# Reshaping a minibinder against a Limosilactobacillus DUF2255 protein

A loop tryptophan marked the site on this target, a DUF2255 family protein from Limosilactobacillus. Nearby lay a glutamate, an arginine and a helical stretch rich in nonpolar side chains.

Target sequence: MRWAKKEIEQINTTQVIHNKPLNNDNTFFEERPIWVVAFTNRLFVRAELGIETKWYKKCIANGGVIDVLGQSYHVIYVPVTNPQTIKCVTQKYLDKYHWQLPIKLMISRNVENSTLELIKK

Starting minibinder, 91 residues: MKIPAKVKAPKDLEVEVKKVEEVDGYIFVKLEVKGVKPLKTPPTVTVLLNDKKYSASLKGKPKKLRKKSSLIIAIDEKGNVYLYLFSGGLV

This is the structural model for those sequences.
């Protein structure tokens, strides 16, 4: 499903979303607040420790739920491989979070390679 | 390039070094909280890196620290040290 413009607008007003990847048995693995950016009505997240983490692997394998401003969305996480899309996502991270020093980490090559698109189920 | 690091934290805060990265002349030491008991004061975390000690206290609200929290020590080009509770991505 596509994200509605209103949903994108709401999500862009927050610094974090609450991400809840699913285990194989449909229980939640762990809830964590994470950064989120939007590009062309699409939503993206990144893994600060890269693609080898349990969180990254569970997201791709099982999908999850994100909580934003009292709303819950079931999502799947799709790896982004298009270099141009990755560059655009990097710019959106800079636009939204440039004032925090950890932004330098989140735009590094290793973390760029962990870019996941959130697709609404 | 991997840079060896050792970390010290208060007894009520257990952390593990997950990765050390150098980006644009900054060094980032990525930590995972393995356990935490209620903290009376903002915790100070010290890292030993290339025979130098770098210390910083957590700025902000320590009550948000929990198991699996991400902490980052950032060292800038001038040697200034910062400690963040980071919510930037998946761990």
């Amino acid at each position: 499903m596509r994200w509605a413009k209103k949903e994108i607008e709401q999500i862009n007003t927050t610094q974090v979303i609450h991400n809840k990847p699913l285990n194989n048995d449909n229980t939640f693995f762990e809830e964590r607040p994470i950064w989120v950016v939007a590009f062309t009505n699409r939503l993206f997240v990144r893994a600060e420790l890269g693609i080898e983490t349990k969180w990254y692997k569970k997201c791709i394998a099982n999908g999850g739920v994100i909580d934003v401003l009292g709303q819950s969305y079931h999502v799947i996480y799709v790896p982004v491989t298009n270099p141009q899309t990755i560059k655009c996502v990097t710019q959106k991270y800079l636009d939204k979070y440039h004032w925090q020093l950890p932004i330098k980490l989140m735009i590094s090559r290793n973390v760029e390679n962990s870019t996941l698109e959130l697709i609404k189920k | 390039m991997k840079i060896p690091a050792k970390v010290k934290a208060p007894k009520d805060l257990e952390v593990e070094v997950k990765k050390v990265e150098e980006v644009d002349g900054y060094i980032f030491v990525k930590l995972e909280v393995k356990g935490v008991k209620p903290l009376k004061t903002p915790p100070t975390v010290t890292v030993l890196l290339n025979d130098k000690k770098y210390s910083a206290s957590l700025k902000g609200k320590p009550k948000k620290l929990r198991k699996k929290s991400s902490l980052i020590i950032a060292i800038d080009e001038k040697g200034n040290v910062y400690l963040y509770l980071f919510s930037g991505g998946l761990v």

All structures and effects on binding described here came from calculation rather than experiment. Each mutant was built from, and compared with, the current lead, meaning the best design up to that point.

## K30T and S87P

Binder Lys30 rested against target Leu49, while binder Ser87, in the C-terminal loop, touched target Pro33 and shared a backbone hydrogen bond with Trp35. The pair of replacements was predicted to be helpful and was kept. Thr30 retained the leucine contact, and Pro87 lay across target Val16, Pro33, Ile34 and Trp35. Proline's nonpolar ring may have suited this patch, although neither replacement was tested alone.

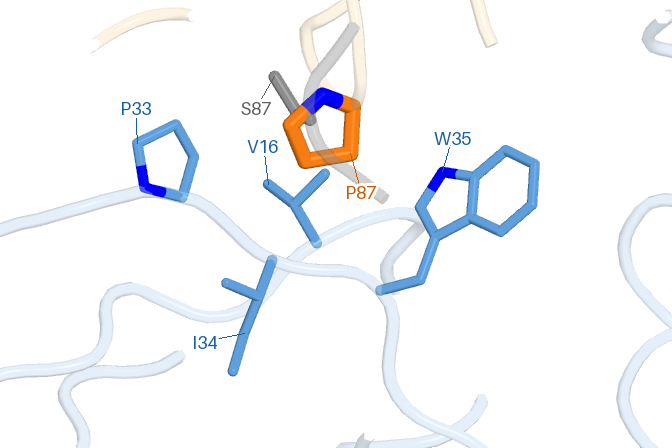
S87P beside target Val16, Pro33, Ile34 and Trp35, with the old side chain gray, the new one orange and target residues blue. Here and below, any dashes link polar atoms that lie close in one sampled model; the description keeps to bonds found in a majority of the models.

## R66P and Y84D

The binder's loop residue Arg66 grazed target His18 and Glu31, and its strand residue Tyr84 covered target Leu101 and Pro102. Predicted to be harmless but no improvement, this mutant was set aside. Pro66 made no lasting contact, and Asp84 kept only Pro102. A new backbone hydrogen bond from binder Pro87 to target Trp35 may have offset the loss.

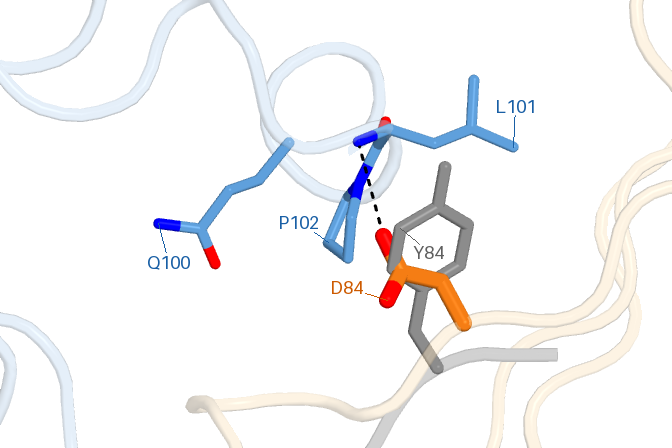
Y84D near target Gln100, Leu101 and Pro102.

## T30S, K68Y and G89M

Binder Thr30 touched target Leu49, and binder Gly89 had no steady partner. Binder Lys68 formed a salt bridge with target Glu30 and a backbone hydrogen bond to the like-charged Arg32. Together the replacements were predicted to be helpful, giving a new lead. Ser30 hydrogen-bonded to target Glu48, Tyr68 leaned on target Glu30, and Met89 brushed target Gln100. Either the new bond or relief of charge repulsion could have contributed.

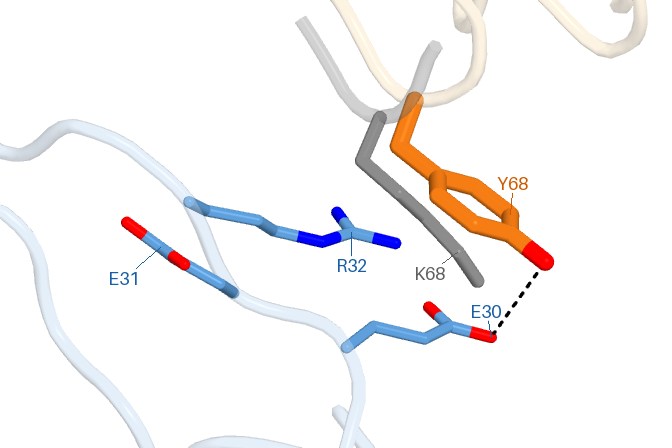
K68Y alongside target Glu30, Glu31 and Arg32.

## P4E, K63D, Y68F and Y84D

In the binder, Pro4 and Lys63 had no steady contacts, Tyr68 met target Glu30, and Tyr84 met target Leu101 and Pro102. The predicted effect was neutral, so the current lead stayed. Phe68 made a backbone hydrogen bond to target Arg32, while none of the new acidic residues engaged the target. Having been lost twice without a net penalty, the ring of Tyr84 seemed dispensable.

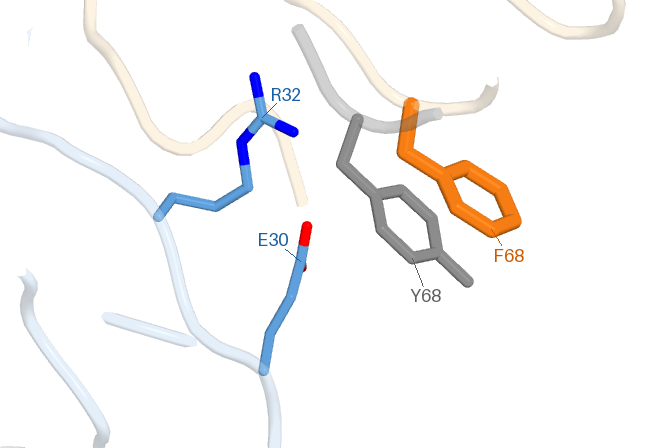
Y68F with target Glu30 and Arg32.

## K18R, E21Q, F28Y and S30D

Along the binder's second and third strands, Lys18 touched target Leu49, Glu21 skimmed target Leu105, Ser108 and Asn110, Phe28 sat on target Leu101, Lys104 and Leu105, and Ser30 bonded to target Glu48. This combination was predicted to be harmful and was dropped. Arg18 gained a salt bridge to Glu48, and Gln21 and Tyr28 added hydrogen bonds. However, Arg18 also approached target Arg32, and Asp30 sat near Glu48. Repulsion between like charges may have outweighed the added bonds.

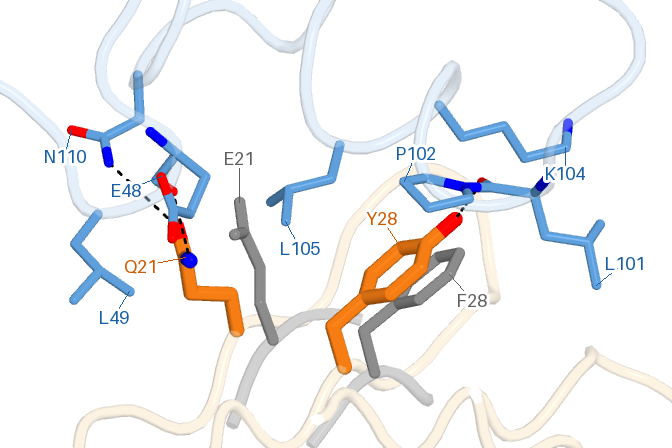
F28Y and E21Q among target Glu48, Leu101, Lys104, Leu105 and Asn110.

## S30L, F86Y and P87K

Binder Ser30 bonded to target Glu48, Phe86 nestled among target Trp35, Glu48, Pro102 and Met106, and Pro87 covered the patch around target Pro33. The mutant was predicted to be very harmful and was discarded. No reliable bound arrangement emerged, so contacts could not explain the loss or assign it to one replacement.

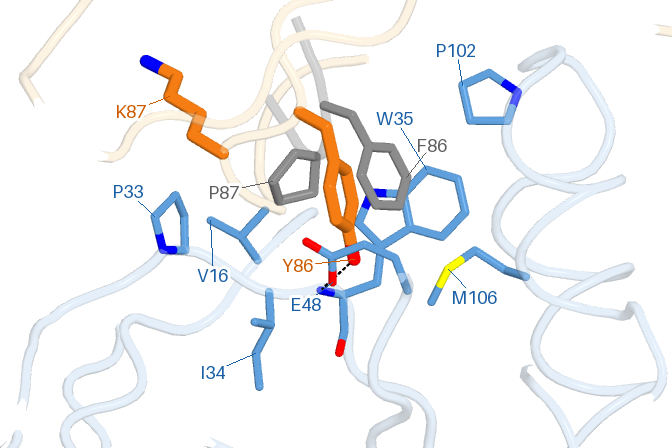
F86Y and P87K with target Val16, Pro33, Trp35, Glu48, Pro102 and Met106.

## Y68H

Tyr68, on the binder's sixth strand, lay against target Glu30. Histidine here was predicted to be helpful and entered the lead. It made only glancing contact with target Glu30 and Arg32, while binder Arg66 came near the like-charged Arg32. These contacts did not account for the gain.

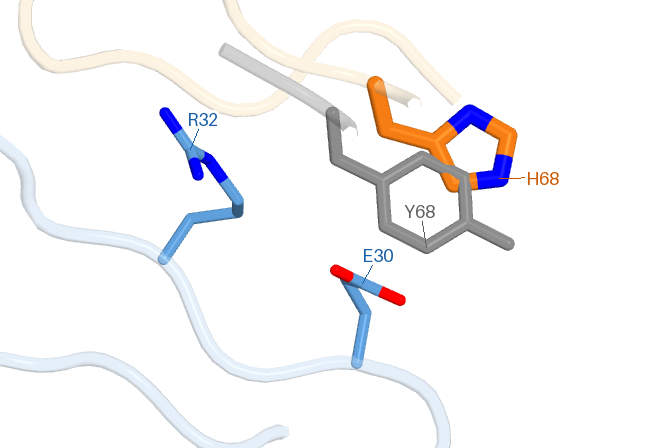
Y68H next to target Glu30 and Arg32.

## S69G

The neighboring binder residue, Ser69, only brushed target Arg32. Its replacement was predicted to be harmful, and serine stayed. Gly69 had no steady contact, and binder Gly88 lost a backbone hydrogen bond to target Pro33. Glycine is flexible and generally a poor strand former, so it may have loosened the binder's sheet.

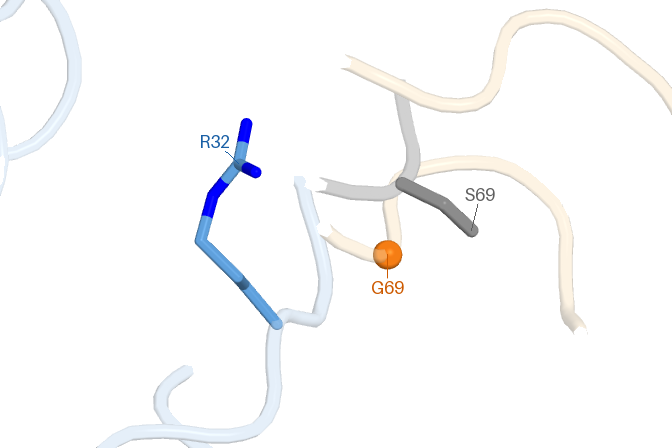
S69G beside target Arg32.

## E21R

Binder Glu21 rested on target Leu105. Reversing its charge was predicted to be helpful, and the mutant became the current lead. Arg21 kept that contact and hydrogen-bonded to the backbone of target Glu48, while binder Lys19 gained a bond to the backbone of target Leu49. A long, positive hydrogen-bond donor probably suited the surroundings of Glu48 better than another acid did.

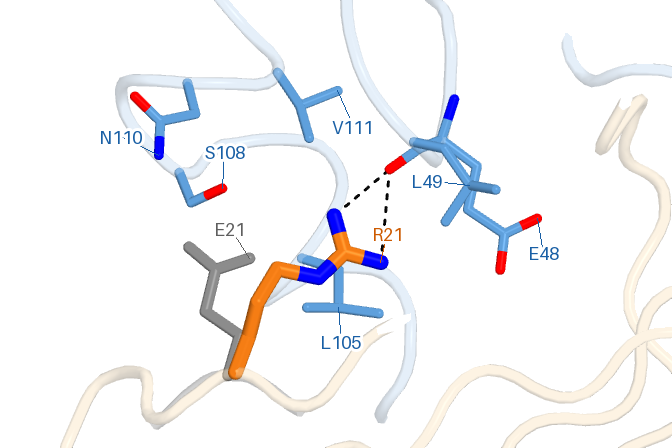
E21R near target Glu48, Leu49, Leu105 and Asn110.

## Y26E and Y82R

Both binder tyrosines touched target Leu101, and Tyr26 also lay along target Lys104. Replacing them was predicted to be strongly harmful, so both were retained. Glu26 formed a salt bridge with Lys104 but left Leu101, which Arg82 still reached. Binder Asp24 meanwhile lost its own bridge to Lys104. The mutant apparently gave up aromatic packing merely to exchange one partner of that lysine for another.

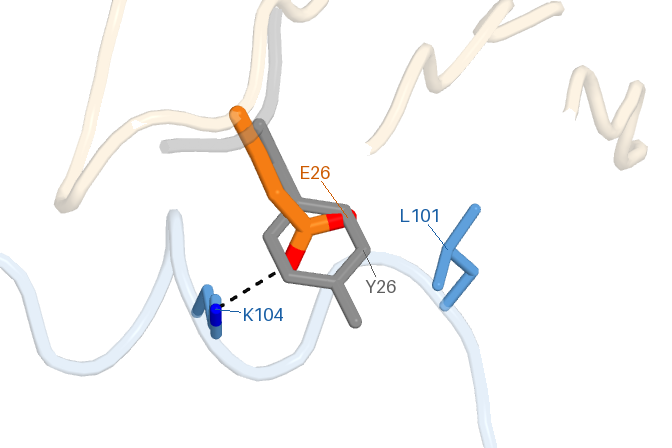
Y26E with target Leu101 and Lys104.

## S30E

The binder's Ser30 hydrogen-bonded to target Glu48. Glutamate in its place was predicted to be harmful and was not adopted. It touched more of the target, reaching Glu48, Leu49 and Leu105, but set a negative charge beside Glu48, as aspartate had earlier. Binder Arg21 also lost its hold on Leu105. Repulsion, perhaps with crowding, was the likely cost.

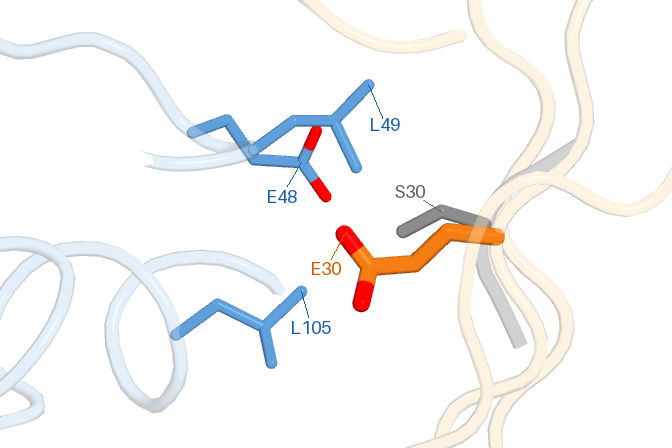
S30E among target Glu48, Leu49 and Leu105.

## F28Q

Binder Phe28 pressed its ring against Leu101, Lys104 and Leu105 of the target helix. This single replacement was predicted to be severely harmful, leaving the lead unchanged. The mutant could not be placed on the target with confidence. Judging from the earlier contacts, a polar amide was probably a poor substitute for a broad nonpolar ring.

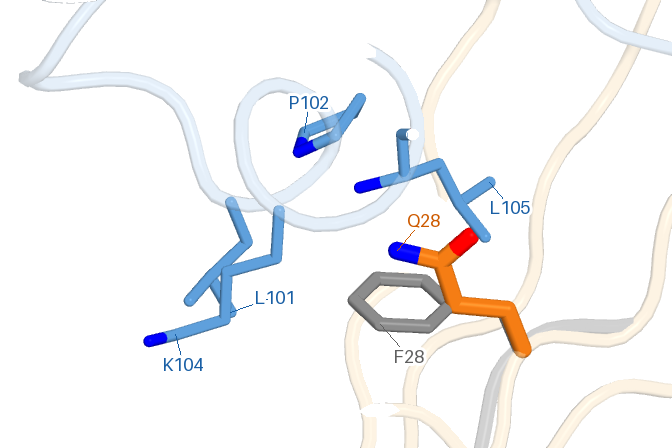
F28Q laid onto the earlier design's pose, with target Leu101, Pro102, Lys104 and Leu105.

## R66I, H68F, Y84M and L90N

In the binder, Arg66 sat near target Arg32, His68 touched target Glu30, Tyr84 covered target Leu101 and Pro102, and Leu90 met target Leu49. The set was predicted to be helpful, and all four replacements were carried forward. Met84 preserved the tyrosine's contacts, Phe68 made a backbone hydrogen bond to Arg32, and Ile66 and Asn90 had no steady partners. Binder Arg21 gained a salt bridge with target Glu48. That bridge and the removal of positive charge near Arg32 were plausible contributors, but no replacement was isolated.

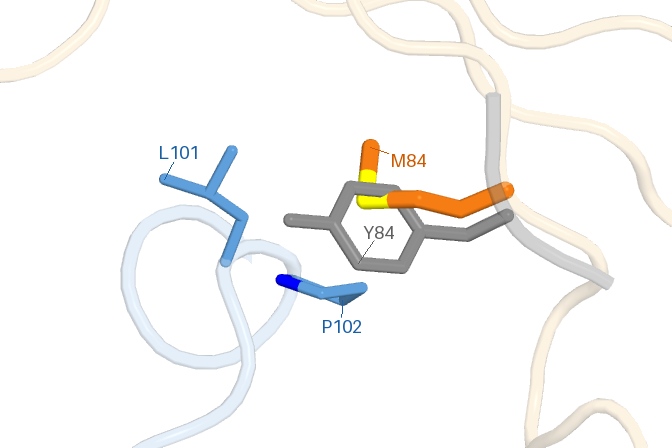
Y84M against target Leu101 and Pro102.

## R21E, T41K and V81A

Binder Arg21 engaged both the backbone and the charge of target Glu48, whereas binder Thr41 and Val81 made no steady contact. The prediction was that these replacements were harmful, and the current lead stood. Glu21 touched target Leu105 and bonded to Asn110, but both links to Glu48 vanished. This agreed with the earlier preference for arginine, though Lys41 and Ala81, still out of contact, might have affected the fold.

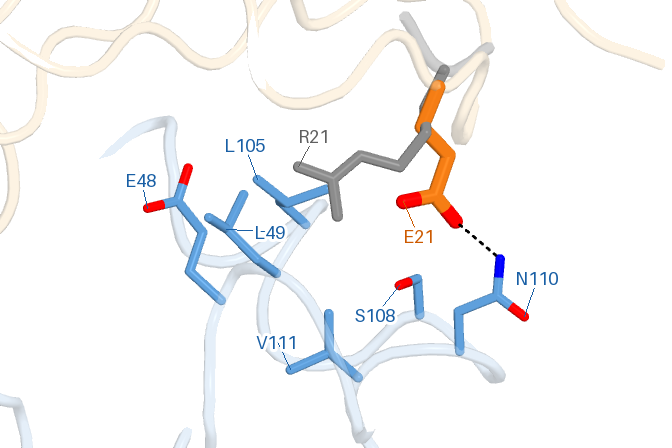
R21E near target Glu48, Leu49, Leu105 and Asn110.

## F28E

In the current lead, binder Phe28 lay against target Lys104 and Leu105. Glutamate was predicted to be very harmful here and was rejected. As with glutamine, no dependable complex was obtained. An acid might in principle pair with Lys104, but the two results suggested that this position depended on nonpolar packing.

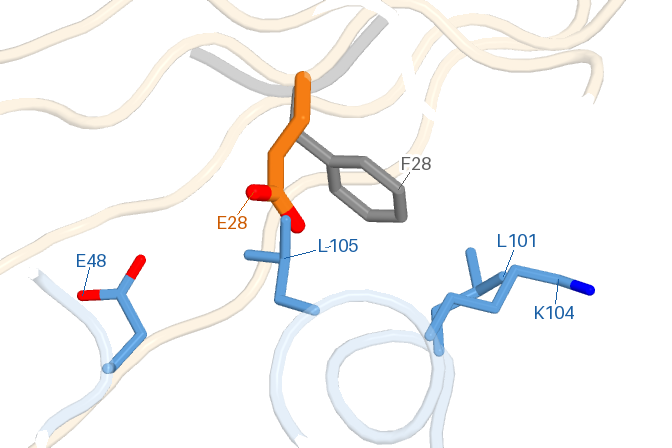
F28E superimposed on the earlier design's pose, with target Glu48, Leu101, Lys104 and Leu105.

## S30L, F86Y, P87S and V91Q

Binder Ser30 bonded to target Glu48, Phe86 and Pro87 both touched target Trp35, and Pro87 and Val91 shared target Val16 and Pro33. Predicted to be highly harmful, the mutant was not kept. Leu30 met target Leu49 and Leu105 but could not bond to Glu48, and binder Arg21 lost its links there too. Tyr86 lost target Pro102, Ser87 kept only Pro33, and Gln91 disengaged. Reduced loop packing and the disruption around Glu48 may both have mattered. S30L and F86Y had also appeared together in an earlier large loss, so their effects remained entangled.

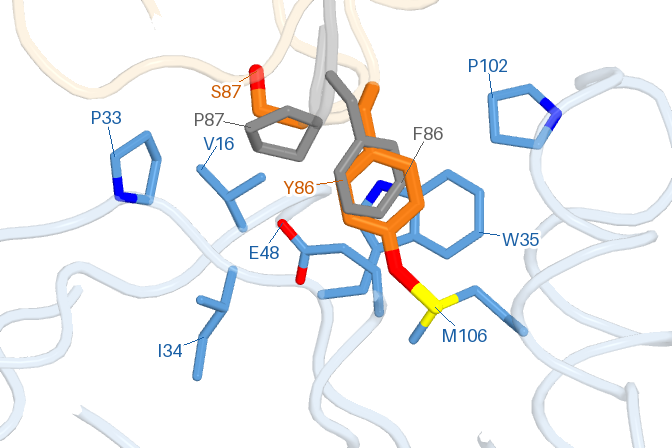
F86Y and P87S with target Val16, Pro33, Trp35, Glu48, Pro102 and Met106.

## The accumulated replacements

The best design was the lead produced by R66I, H68F, Y84M and L90N. Relative to the start, it carried E21R, K30S, R66I, K68F, Y84M, S87P, G89M and L90N. It was predicted to be a far better binder than the starting design, and its interface was modelled with confidence.

Final sequence: MKIPAKVKAPKDLEVEVKKVREVDGYIFVSLEVKGVKPLKTPPTVTVLLNDKKYSASLKGKPKKLIKFSSLIIAIDEKGNVYLMLFPGMNV

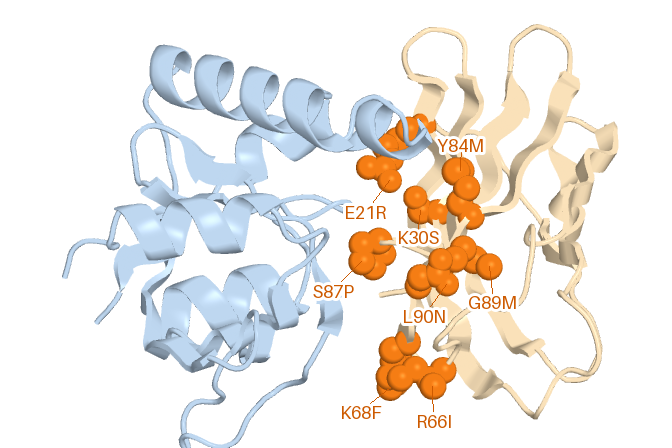
The final complex, with the target pale blue, the binder pale orange and side chains that differ from the start as orange spheres.

## What the predictions favored

Against the target helix bearing Leu101, Lys104 and Leu105, the predictions favored large side chains with nonpolar faces. Binder Phe28 was the clearest case, Tyr26 and Tyr82 were supported as a pair, and position 84 was more forgiving. Around target Trp35 and Pro33, they favored the nonpolar binder residues Phe86, Pro87 and Val91, although that evidence came only from combined replacements.

Near target Glu48, the preferred binder residues were a long, positive arginine at 21 and a small, hydrogen-bonding serine at 30. The choices to avoid were an acid at binder position 30, glutamine or glutamate at 28, glycine at strand position 69, and possibly positive charge near target Arg32. Additional contacts did not improve the predictions when they came with a negative charge beside Glu48.